# Substitutions in a minibinder against a Fictibacillus DUF3846 domain-containing protein

The target is a DUF3846 domain-containing protein from Fictibacillus.

Target sequence: MSELHVVMVMPEKKRPYITDIPNSTREFEQLVGGPVDILNFHQQYRLVCNIDEGYDLTYNKKKPSSTFFIVKYQGQFESLSEAEAEEVSHVLKLKLKKWK

Starting binder sequence: SGADRANRVFEAMDETERELARRLPDEEALRVLREIVDETLGAAERARFSERELAELRMNFGIALRRLAYRIAKKRAAQ

This is the structural model for those sequences.
């Protein structure tokens, strides 16, 4: 089973962290706690979250309060490199300050 | 890269999705968004976007359409 190197945000964790997850829809759904939404984040990076929270972020700019993660997508899901994970973490810090 | 061009198209569509959802009843917004997605994919094909670029657009547009459809279904279930 292929795995993806991602930046993960969990409500019980103090800060975002890098981890590996299986590249499967079932695993994504288990991680985010329901049907998946995939949002533009920055450039080739996508934010994967629960569809209810994706809705709120898209239409109301509301910060996700449950688990989500950032991954690379270029025609398919791909792992972040170390440099890309650092870039994602930086952009994420900025977005977290802006979201309501 | 080719992903940059596809990303710019998708970013513009995100704004369009929000504008439609703000101005129109949800069912009408979904119908209009589907028409815009079809036209945009056709234009990208005529502009010879690569297979990777087209796959990225199709995935992103499919997600946007699904998000709005989910909103409609959720409202109906709540009635």
């Amino acid at each position: 089973m292929s795995e993806l190197h991602v930046v993960m945000v969990m409500p019980e964790k103090k800060r975002p962290y890098i981890t590996d997850i299986p590249n499967s829809t079932r695993e994504f759904e288990q991680l985010v706690g329901g049907p998946v939404d995939i949002l533009n984040f920055h450039q080739q990076y996508r934010l994967v979250c629960n569809i209810d929270e994706g809705y709120d972020l898209t239409y109301n700019k509301k910060k996700p309060s449950s688990t989500f993660f950032i991954v690379k997508y270029q025609g398919q899901f791909e792992s972040l490199s170390e440099a890309e994970a650092e870039e994602v973490s930086h952009v994420l810090k900025l977005k977290l300050k802006k979201w309501k | 890269s080719g992903a940059d061009r596809a990303n710019r198209v998708f970013e513009a569509m995100d704004e369009t999705e929000r504008e439609l959802a703000r101005r129109l009843p949800d069912e009408e917004a979904l119908r209009v968004l589907r028409e815009i997605v079809d036209e945009t994919l056709g234009a990208a094909e005529r502009a010879r976007f690569s297979e990777r670029e087209l796959a990225e657009l199709r995935m992103n547009f499919g997600i946007a359409l699904r998000r709005l459809a989910y909103r409609i279904a959720k409202k109906r279930a709540a009635q």

All structures and binding effects described here are computed predictions, and none has been measured.

## Variant 1: isoleucine in place of Asn7

The binder is modified with isoleucine in place of Asn7, in helix 1, and its predicted affinity falls below that of the starting design. Asn7 hydrogen-bonds to target Arg46 and the backbone of target Gln43. Isoleucine's side chain can make neither bond, which may explain why the variant cannot be placed reliably on the target. The starting design remains the running best.

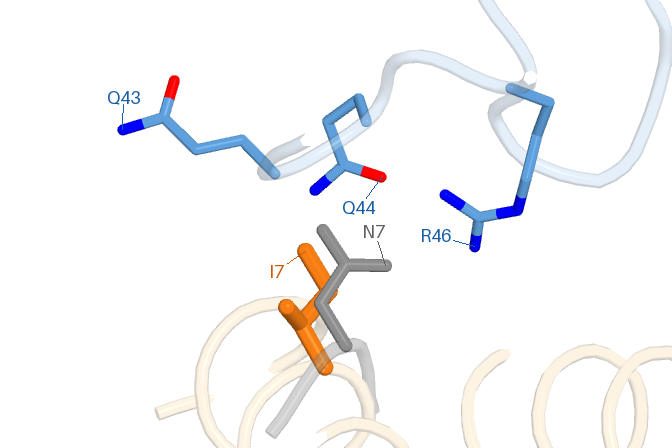
Isoleucine (orange) in place of binder Asn7 (gray), with target Gln43, Gln44 and Arg46 in blue. Throughout, dashed lines are the polar contacts of just the one model drawn; the description keeps to bonds found in a majority of the models.

## Variant 2: serine in place of Ile63

Serine in place of Ile63, in helix 3, renders the binder far more potent in predicted binding. Ile63 rests against target Ile38, whereas serine only grazes target Asp37 and Ile38. Binder Asn60 gains a hydrogen bond to target Asn40, suggesting that a smaller side chain lets the helix settle better against this target strand. This variant becomes the running best.

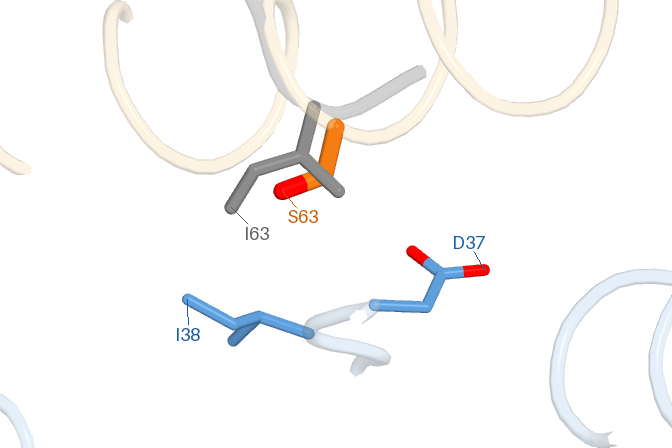
Serine in place of binder Ile63, with target Asp37 and Ile38.

## Variant 3: histidine in place of Asp14

Histidine in place of Asp14, in helix 1, is predicted to leave the binder holding the target far less tightly. Asp14 hydrogen-bonds to target Asn40, but histidine lies against target Thr58 instead. Binder Asn60 also loses its bond to Asn40, and binder Phe10 loses contact with target Arg46, so the bulkier ring may unsettle the surrounding patch. Asp14 stays.

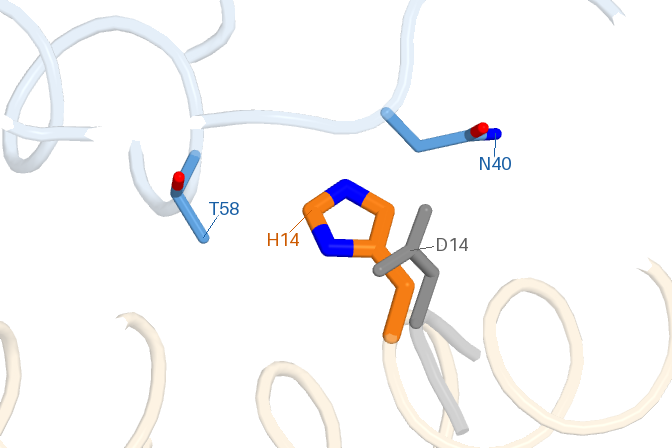
Histidine in place of binder Asp14, with target Asn40 and Thr58.

## Variant 4: threonine in place of Glu56, phenylalanine in place of Met59

With threonine in place of Glu56 and phenylalanine in place of Met59, both in helix 3, the binder's hold is expected to loosen. Threonine keeps the contacts with target Tyr73 and Gly75 but no longer reaches Gln74. Phenylalanine stays against target Ile38 and Tyr73 while trading Arg46 for Phe77. The loss cannot be assigned to either substitution alone, and neither is kept.

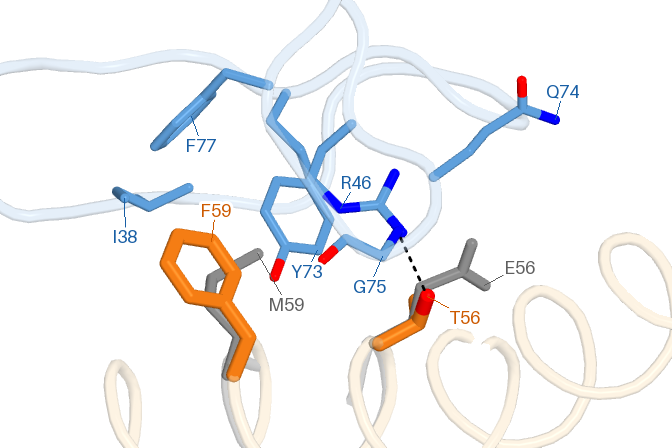
Threonine and phenylalanine in place of binder Glu56 and Met59, with target Ile38, Arg46, Tyr73, Gln74, Gly75 and Phe77.

## Variant 5: glutamate in place of Asp14

Introduced into the running best, glutamate in place of Asp14 is a predicted setback for binding. The charge is unchanged, but the hydrogen bond to target Asn40 fades to a glancing contact, and binder Asn60 switches from Asn40 to target Arg46. The extra methylene probably puts the carboxylate out of position. Aspartate is retained.

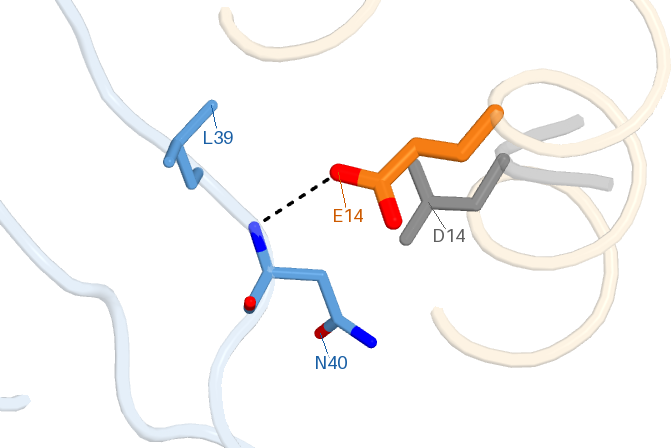
Glutamate in place of binder Asp14, with target Leu39 and Asn40.

## Variant 6: threonine in place of Asp14

The binder is altered with threonine in place of Asp14, and its computed affinity falls. The bond to target Asn40 disappears, and threonine finds no lasting partner. New polar contacts elsewhere, including a salt bridge from binder Glu56 to target Arg46, apparently do not compensate. Aspartate stays, its combination of length and charge seeming to suit this site.

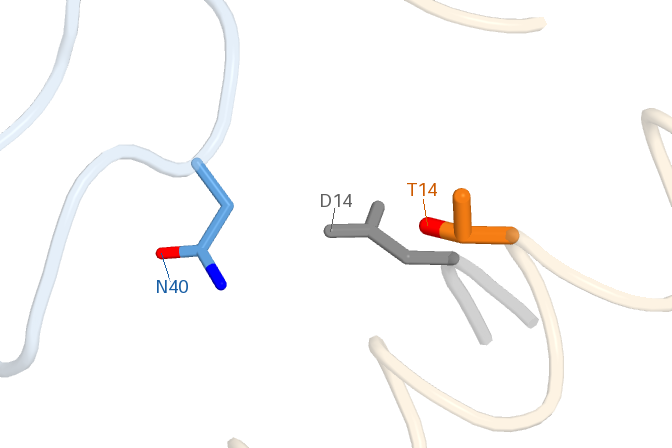
Threonine in place of binder Asp14, with target Asn40.

## Variant 7: tyrosine in place of Arg52, phenylalanine in place of Arg71

Tyrosine in place of Arg52 and phenylalanine in place of Arg71, both in helix 3, render the binder far less potent in modelled binding. Position 52 moves from target Gln74 to Gly75, while position 71 keeps target Tyr55 but loses Tyr59. The bond from binder Asn60 to target Asn40 also goes. Two positive charges are removed at once, and this variant cannot separate their effects. Both arginines stay.

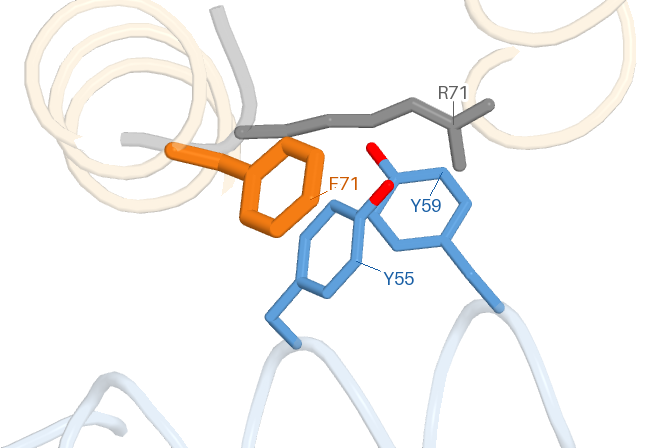
Phenylalanine in place of binder Arg71, with target Tyr55 and Tyr59.

## Variant 8: methionine in place of Arg67

Methionine in place of Arg67, in helix 3, is expected to leave the binder attached far less tightly. Arg67 forms a salt bridge with target Asp37, hydrogen-bonds to target Thr58 and the Ile38 backbone, and lies along target Tyr55 and Tyr59. The variant has no dependable bound arrangement, probably because methionine mimics arginine's nonpolar stem but not its charged tip. The substitution is dropped.

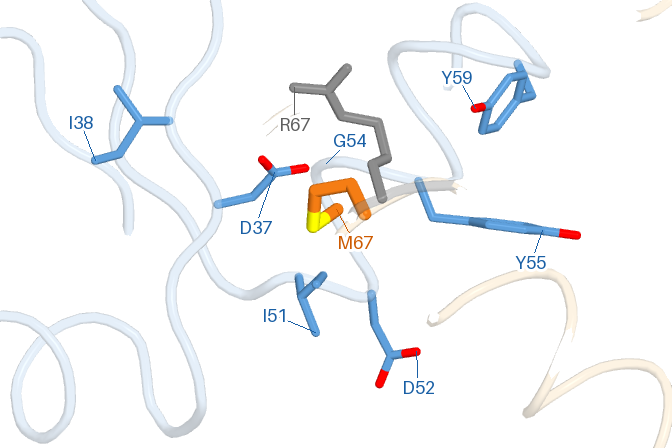
Methionine in place of binder Arg67, laid onto the earlier design's pose, with target residues including Asp37, Ile38, Tyr55 and Tyr59.

## Variant 9: valine in place of Ala21, methionine in place of Asn60

Provided valine stands in place of Ala21 and methionine in place of Asn60, the binder's hold is predicted to tighten. In helix 1, valine adds target Tyr55 to alanine's contact with target Tyr59. In helix 3, methionine gives up the hydrogen bond to target Asn40 and stretches across target Ile38, Leu39, Asn40 and Arg46. Broader nonpolar contact is a plausible cause, though neither substitution is tested alone. Both enter the running best.

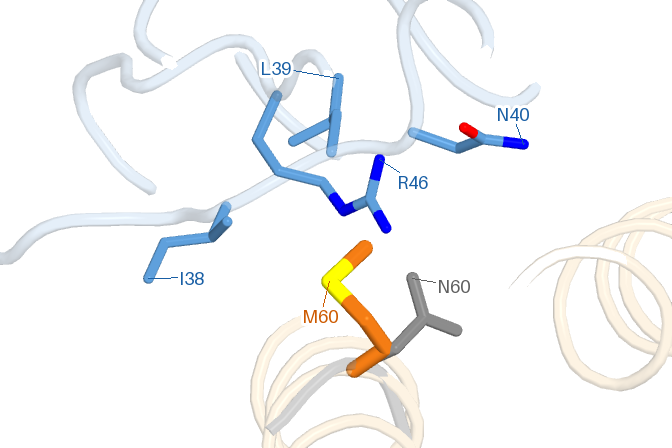
Methionine in place of binder Asn60, with target Ile38, Leu39, Asn40 and Arg46.

## Variant 10: alanine in place of Arg67

Introduced into this binder, alanine in place of Arg67 is a large setback for predicted binding. The salt bridge to target Asp37 and the bond to the target Ile38 backbone vanish, leaving faint contacts with target Gly54, Tyr55, Thr58 and Tyr59. The binder also shifts on the target. Together with the methionine result at this position, this suggests that Arg67 is an anchor, and it stays.

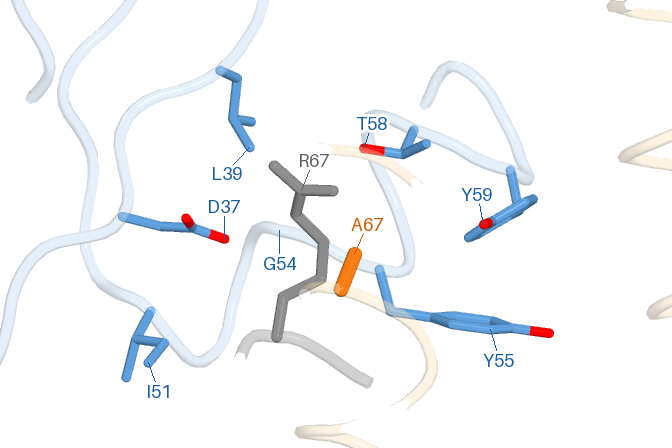
Alanine in place of binder Arg67, with target residues including Asp37, Gly54, Tyr55, Thr58 and Tyr59.

## Variant 11: histidine in place of Arg52, leucine in place of Met60

The binder is modified with histidine in place of Arg52 and leucine in place of Met60, and its predicted affinity falls. Histidine keeps the hydrogen bond to the target Gln74 backbone but loses the packing there. Leucine meets only target Arg46, giving up Ile38, Leu39 and Asn40. Shorter reach at either position could be responsible, and neither substitution is kept.

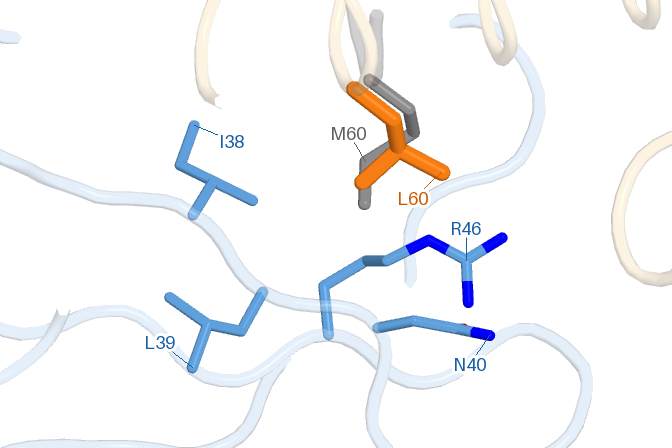
Leucine in place of binder Met60, with target Ile38, Leu39, Asn40 and Arg46.

## Variant 12: tyrosine in place of Met59

Tyrosine in place of Met59 renders the binder about as potent as before in computed binding. The ring preserves methionine's contacts with target Ile38 and Tyr73 and adds Phe77, while binder Ser63 gains hydrogen bonds to target Asp37 and the Ile38 backbone. The contacts do not explain why these additions bring no clear benefit. Met59 stays.

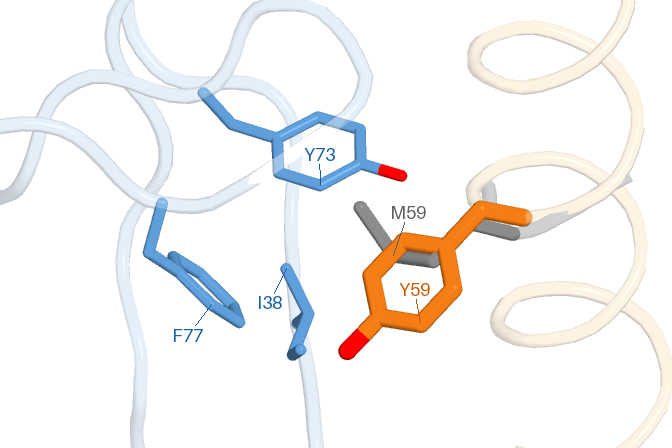
Tyrosine in place of binder Met59, with target Ile38, Tyr73 and Phe77.

## Variant 13: tyrosine in place of Asp26

Tyrosine in place of Asp26, in helix 2, is predicted to leave the binder gripping the target far less tightly. Asp26 hydrogen-bonds to target Tyr55, and with the replacement no trustworthy placement emerges. A compact carboxylate is a good acceptor for a tyrosine hydroxyl, whereas a second ring may crowd the site. Asp26 is retained.

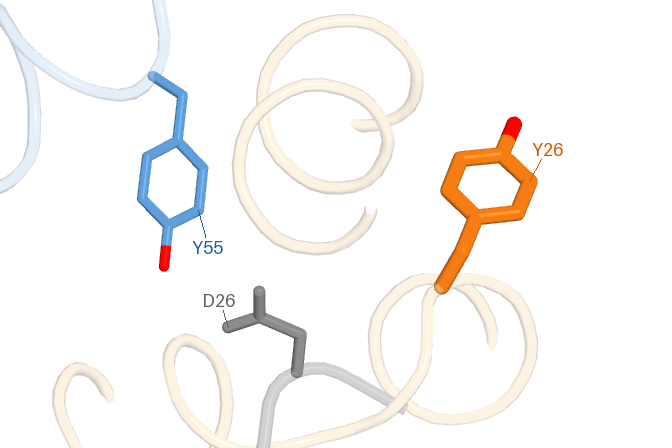
Tyrosine in place of binder Asp26, laid onto the earlier design's pose, with target Tyr55.

## Variant 14: tyrosine in place of Asp26, tryptophan in place of Met60

With tyrosine in place of Asp26 and tryptophan in place of Met60, the binder's hold is expected to loosen greatly. Its position is again uncertain, so nothing reliable replaces the bond to target Tyr55 or methionine's spread over the target strands. The tyrosine is already damaging alone, so little can be concluded about tryptophan except that it offers no rescue. Neither is carried forward.

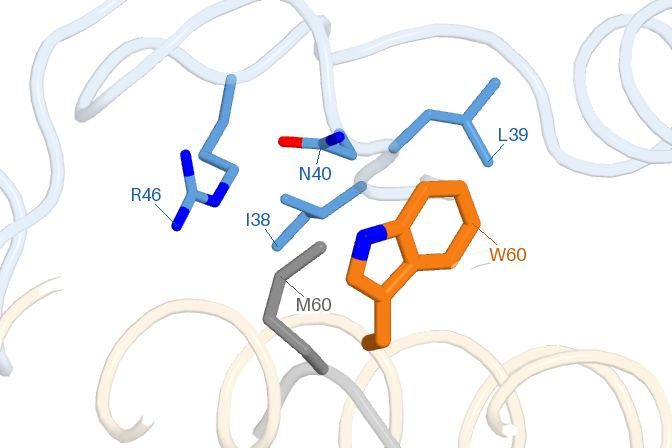
Tryptophan in place of binder Met60, with target Ile38, Leu39, Asn40 and Arg46.

## Variant 15: phenylalanine in place of Glu56

Introduced into the running best, phenylalanine in place of Glu56 is a setback for modelled binding. Glu56 lies against target Tyr73 and Gln74 and hydrogen-bonds to the Gly75 backbone. The ring leaves these for target Arg46, which loses its contacts with binder Asn7 and Phe10. It may therefore disturb its neighbours as well as forfeit a polar bond. Glu56 stays.

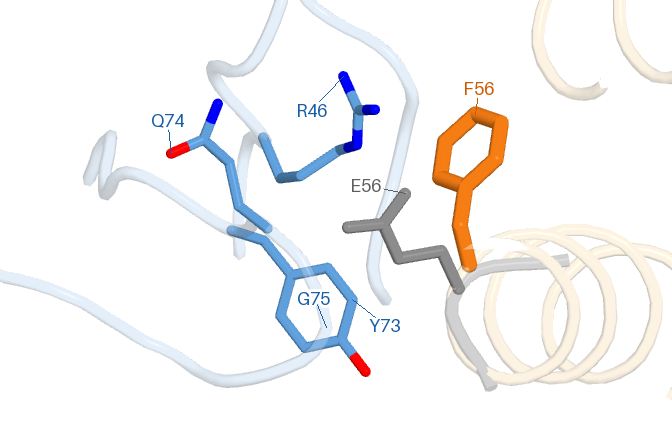
Phenylalanine in place of binder Glu56, with target Arg46, Tyr73, Gln74 and Gly75.

## Variant 16: phenylalanine in place of Arg71

The binder is changed only by phenylalanine in place of Arg71, and its predicted affinity holds roughly steady. The salt bridge to target Asp56 is lost, but the ring keeps target Tyr55 and adds Tyr59, perhaps an even trade. This points to tyrosine at binder position 52 as the problem in variant 7, although the surrounding design has since changed. Arg71 stays.

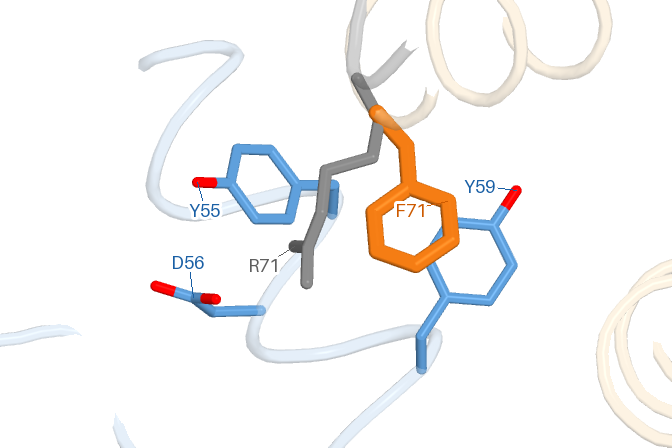
Phenylalanine in place of binder Arg71, with target Tyr55, Asp56 and Tyr59.

## Variant 17: valine in place of Phe10

Valine in place of Phe10, in helix 1, renders the binder more potent in predicted binding. Phe10 presses against target Asn40 and Arg46, which valine only brushes. Salt bridges appear from binder Glu56 to target Arg46 and from binder Arg52 to target Glu78, so removing the ring may free Arg46 to pair with an acid. Binder Asp14 loses its hydrogen bond to Asn40, suggesting that this bond alone does not explain the preference for aspartate there. Val10 joins the running best.

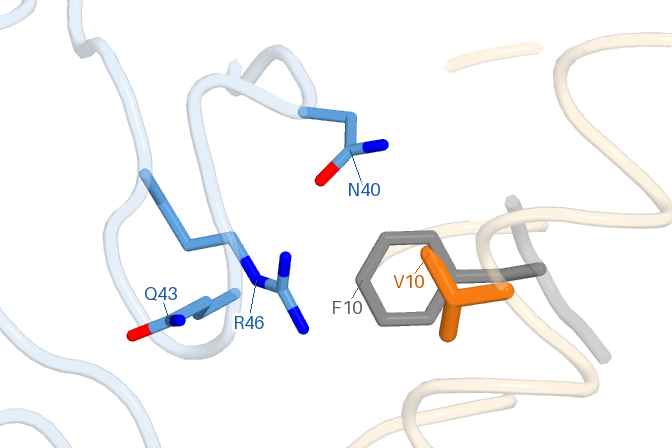
Valine in place of binder Phe10, with target Asn40, Gln43 and Arg46.

## Variant 18: aspartate in place of Asn7

Aspartate in place of Asn7 is expected to leave the binder holding the target more tightly. The hydrogen bond to target Arg46 becomes a salt bridge. Aspartate also keeps target Gln43, reaches Gln44 and hydrogen-bonds to Gln74, although binder Arg52 loses its bridge to target Glu78. Unlike isoleucine, it preserves asparagine's shape and polarity, and its charge probably suits Arg46. Asp7 is kept.

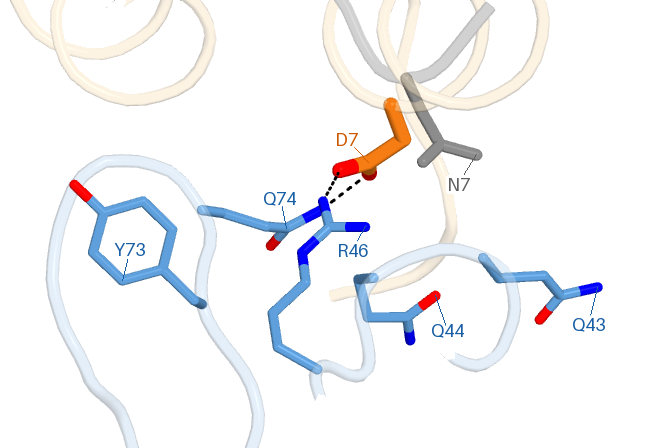
Aspartate in place of binder Asn7, with target Gln43, Gln44, Arg46, Tyr73 and Gln74.

## The final design and what the predictions favor

Variant 18 is the overall best, with far stronger predicted binding than the starting design. It carries the substituted residues Asp7, Val10, Val21, Met60 and Ser63.

Final binder sequence: SGADRADRVVEAMDETERELVRRLPDEEALRVLREIVDETLGAAERARFSERELAELRMMFGSALRRLAYRIAKKRAAQ

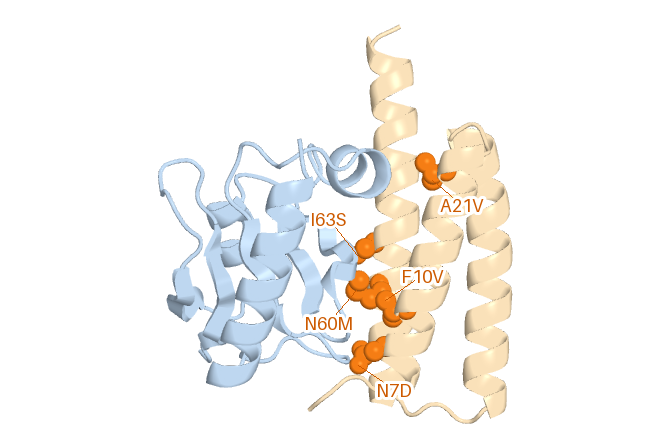
The final complex, with the target pale blue, the binder pale orange and the side chains that differ from the start as orange spheres.

The predictions favor a binder that complements the target's charges, with arginine at position 67 for target Asp37 and acidic residues at 7 and 56 for target Arg46. They also favor aspartate at 26, facing target Tyr55, and at 14, beside target Asn40.

Between these polar sites, modest size is preferred, with serine at binder position 63 and valine at 10. Methionine at 60, spanning the target strands, and valine at 21, against target Tyr59, are favored as a pair. Tyrosine at binder position 59 or phenylalanine at 71 is tolerated without clear gain.

The predictions argue most strongly against nonpolar replacements for binder Arg67, tyrosine at 26, histidine at 14, and aromatic rings at 52 and 71 together. They also disfavor isoleucine at 7, phenylalanine at 56, and threonine or even glutamate at 14.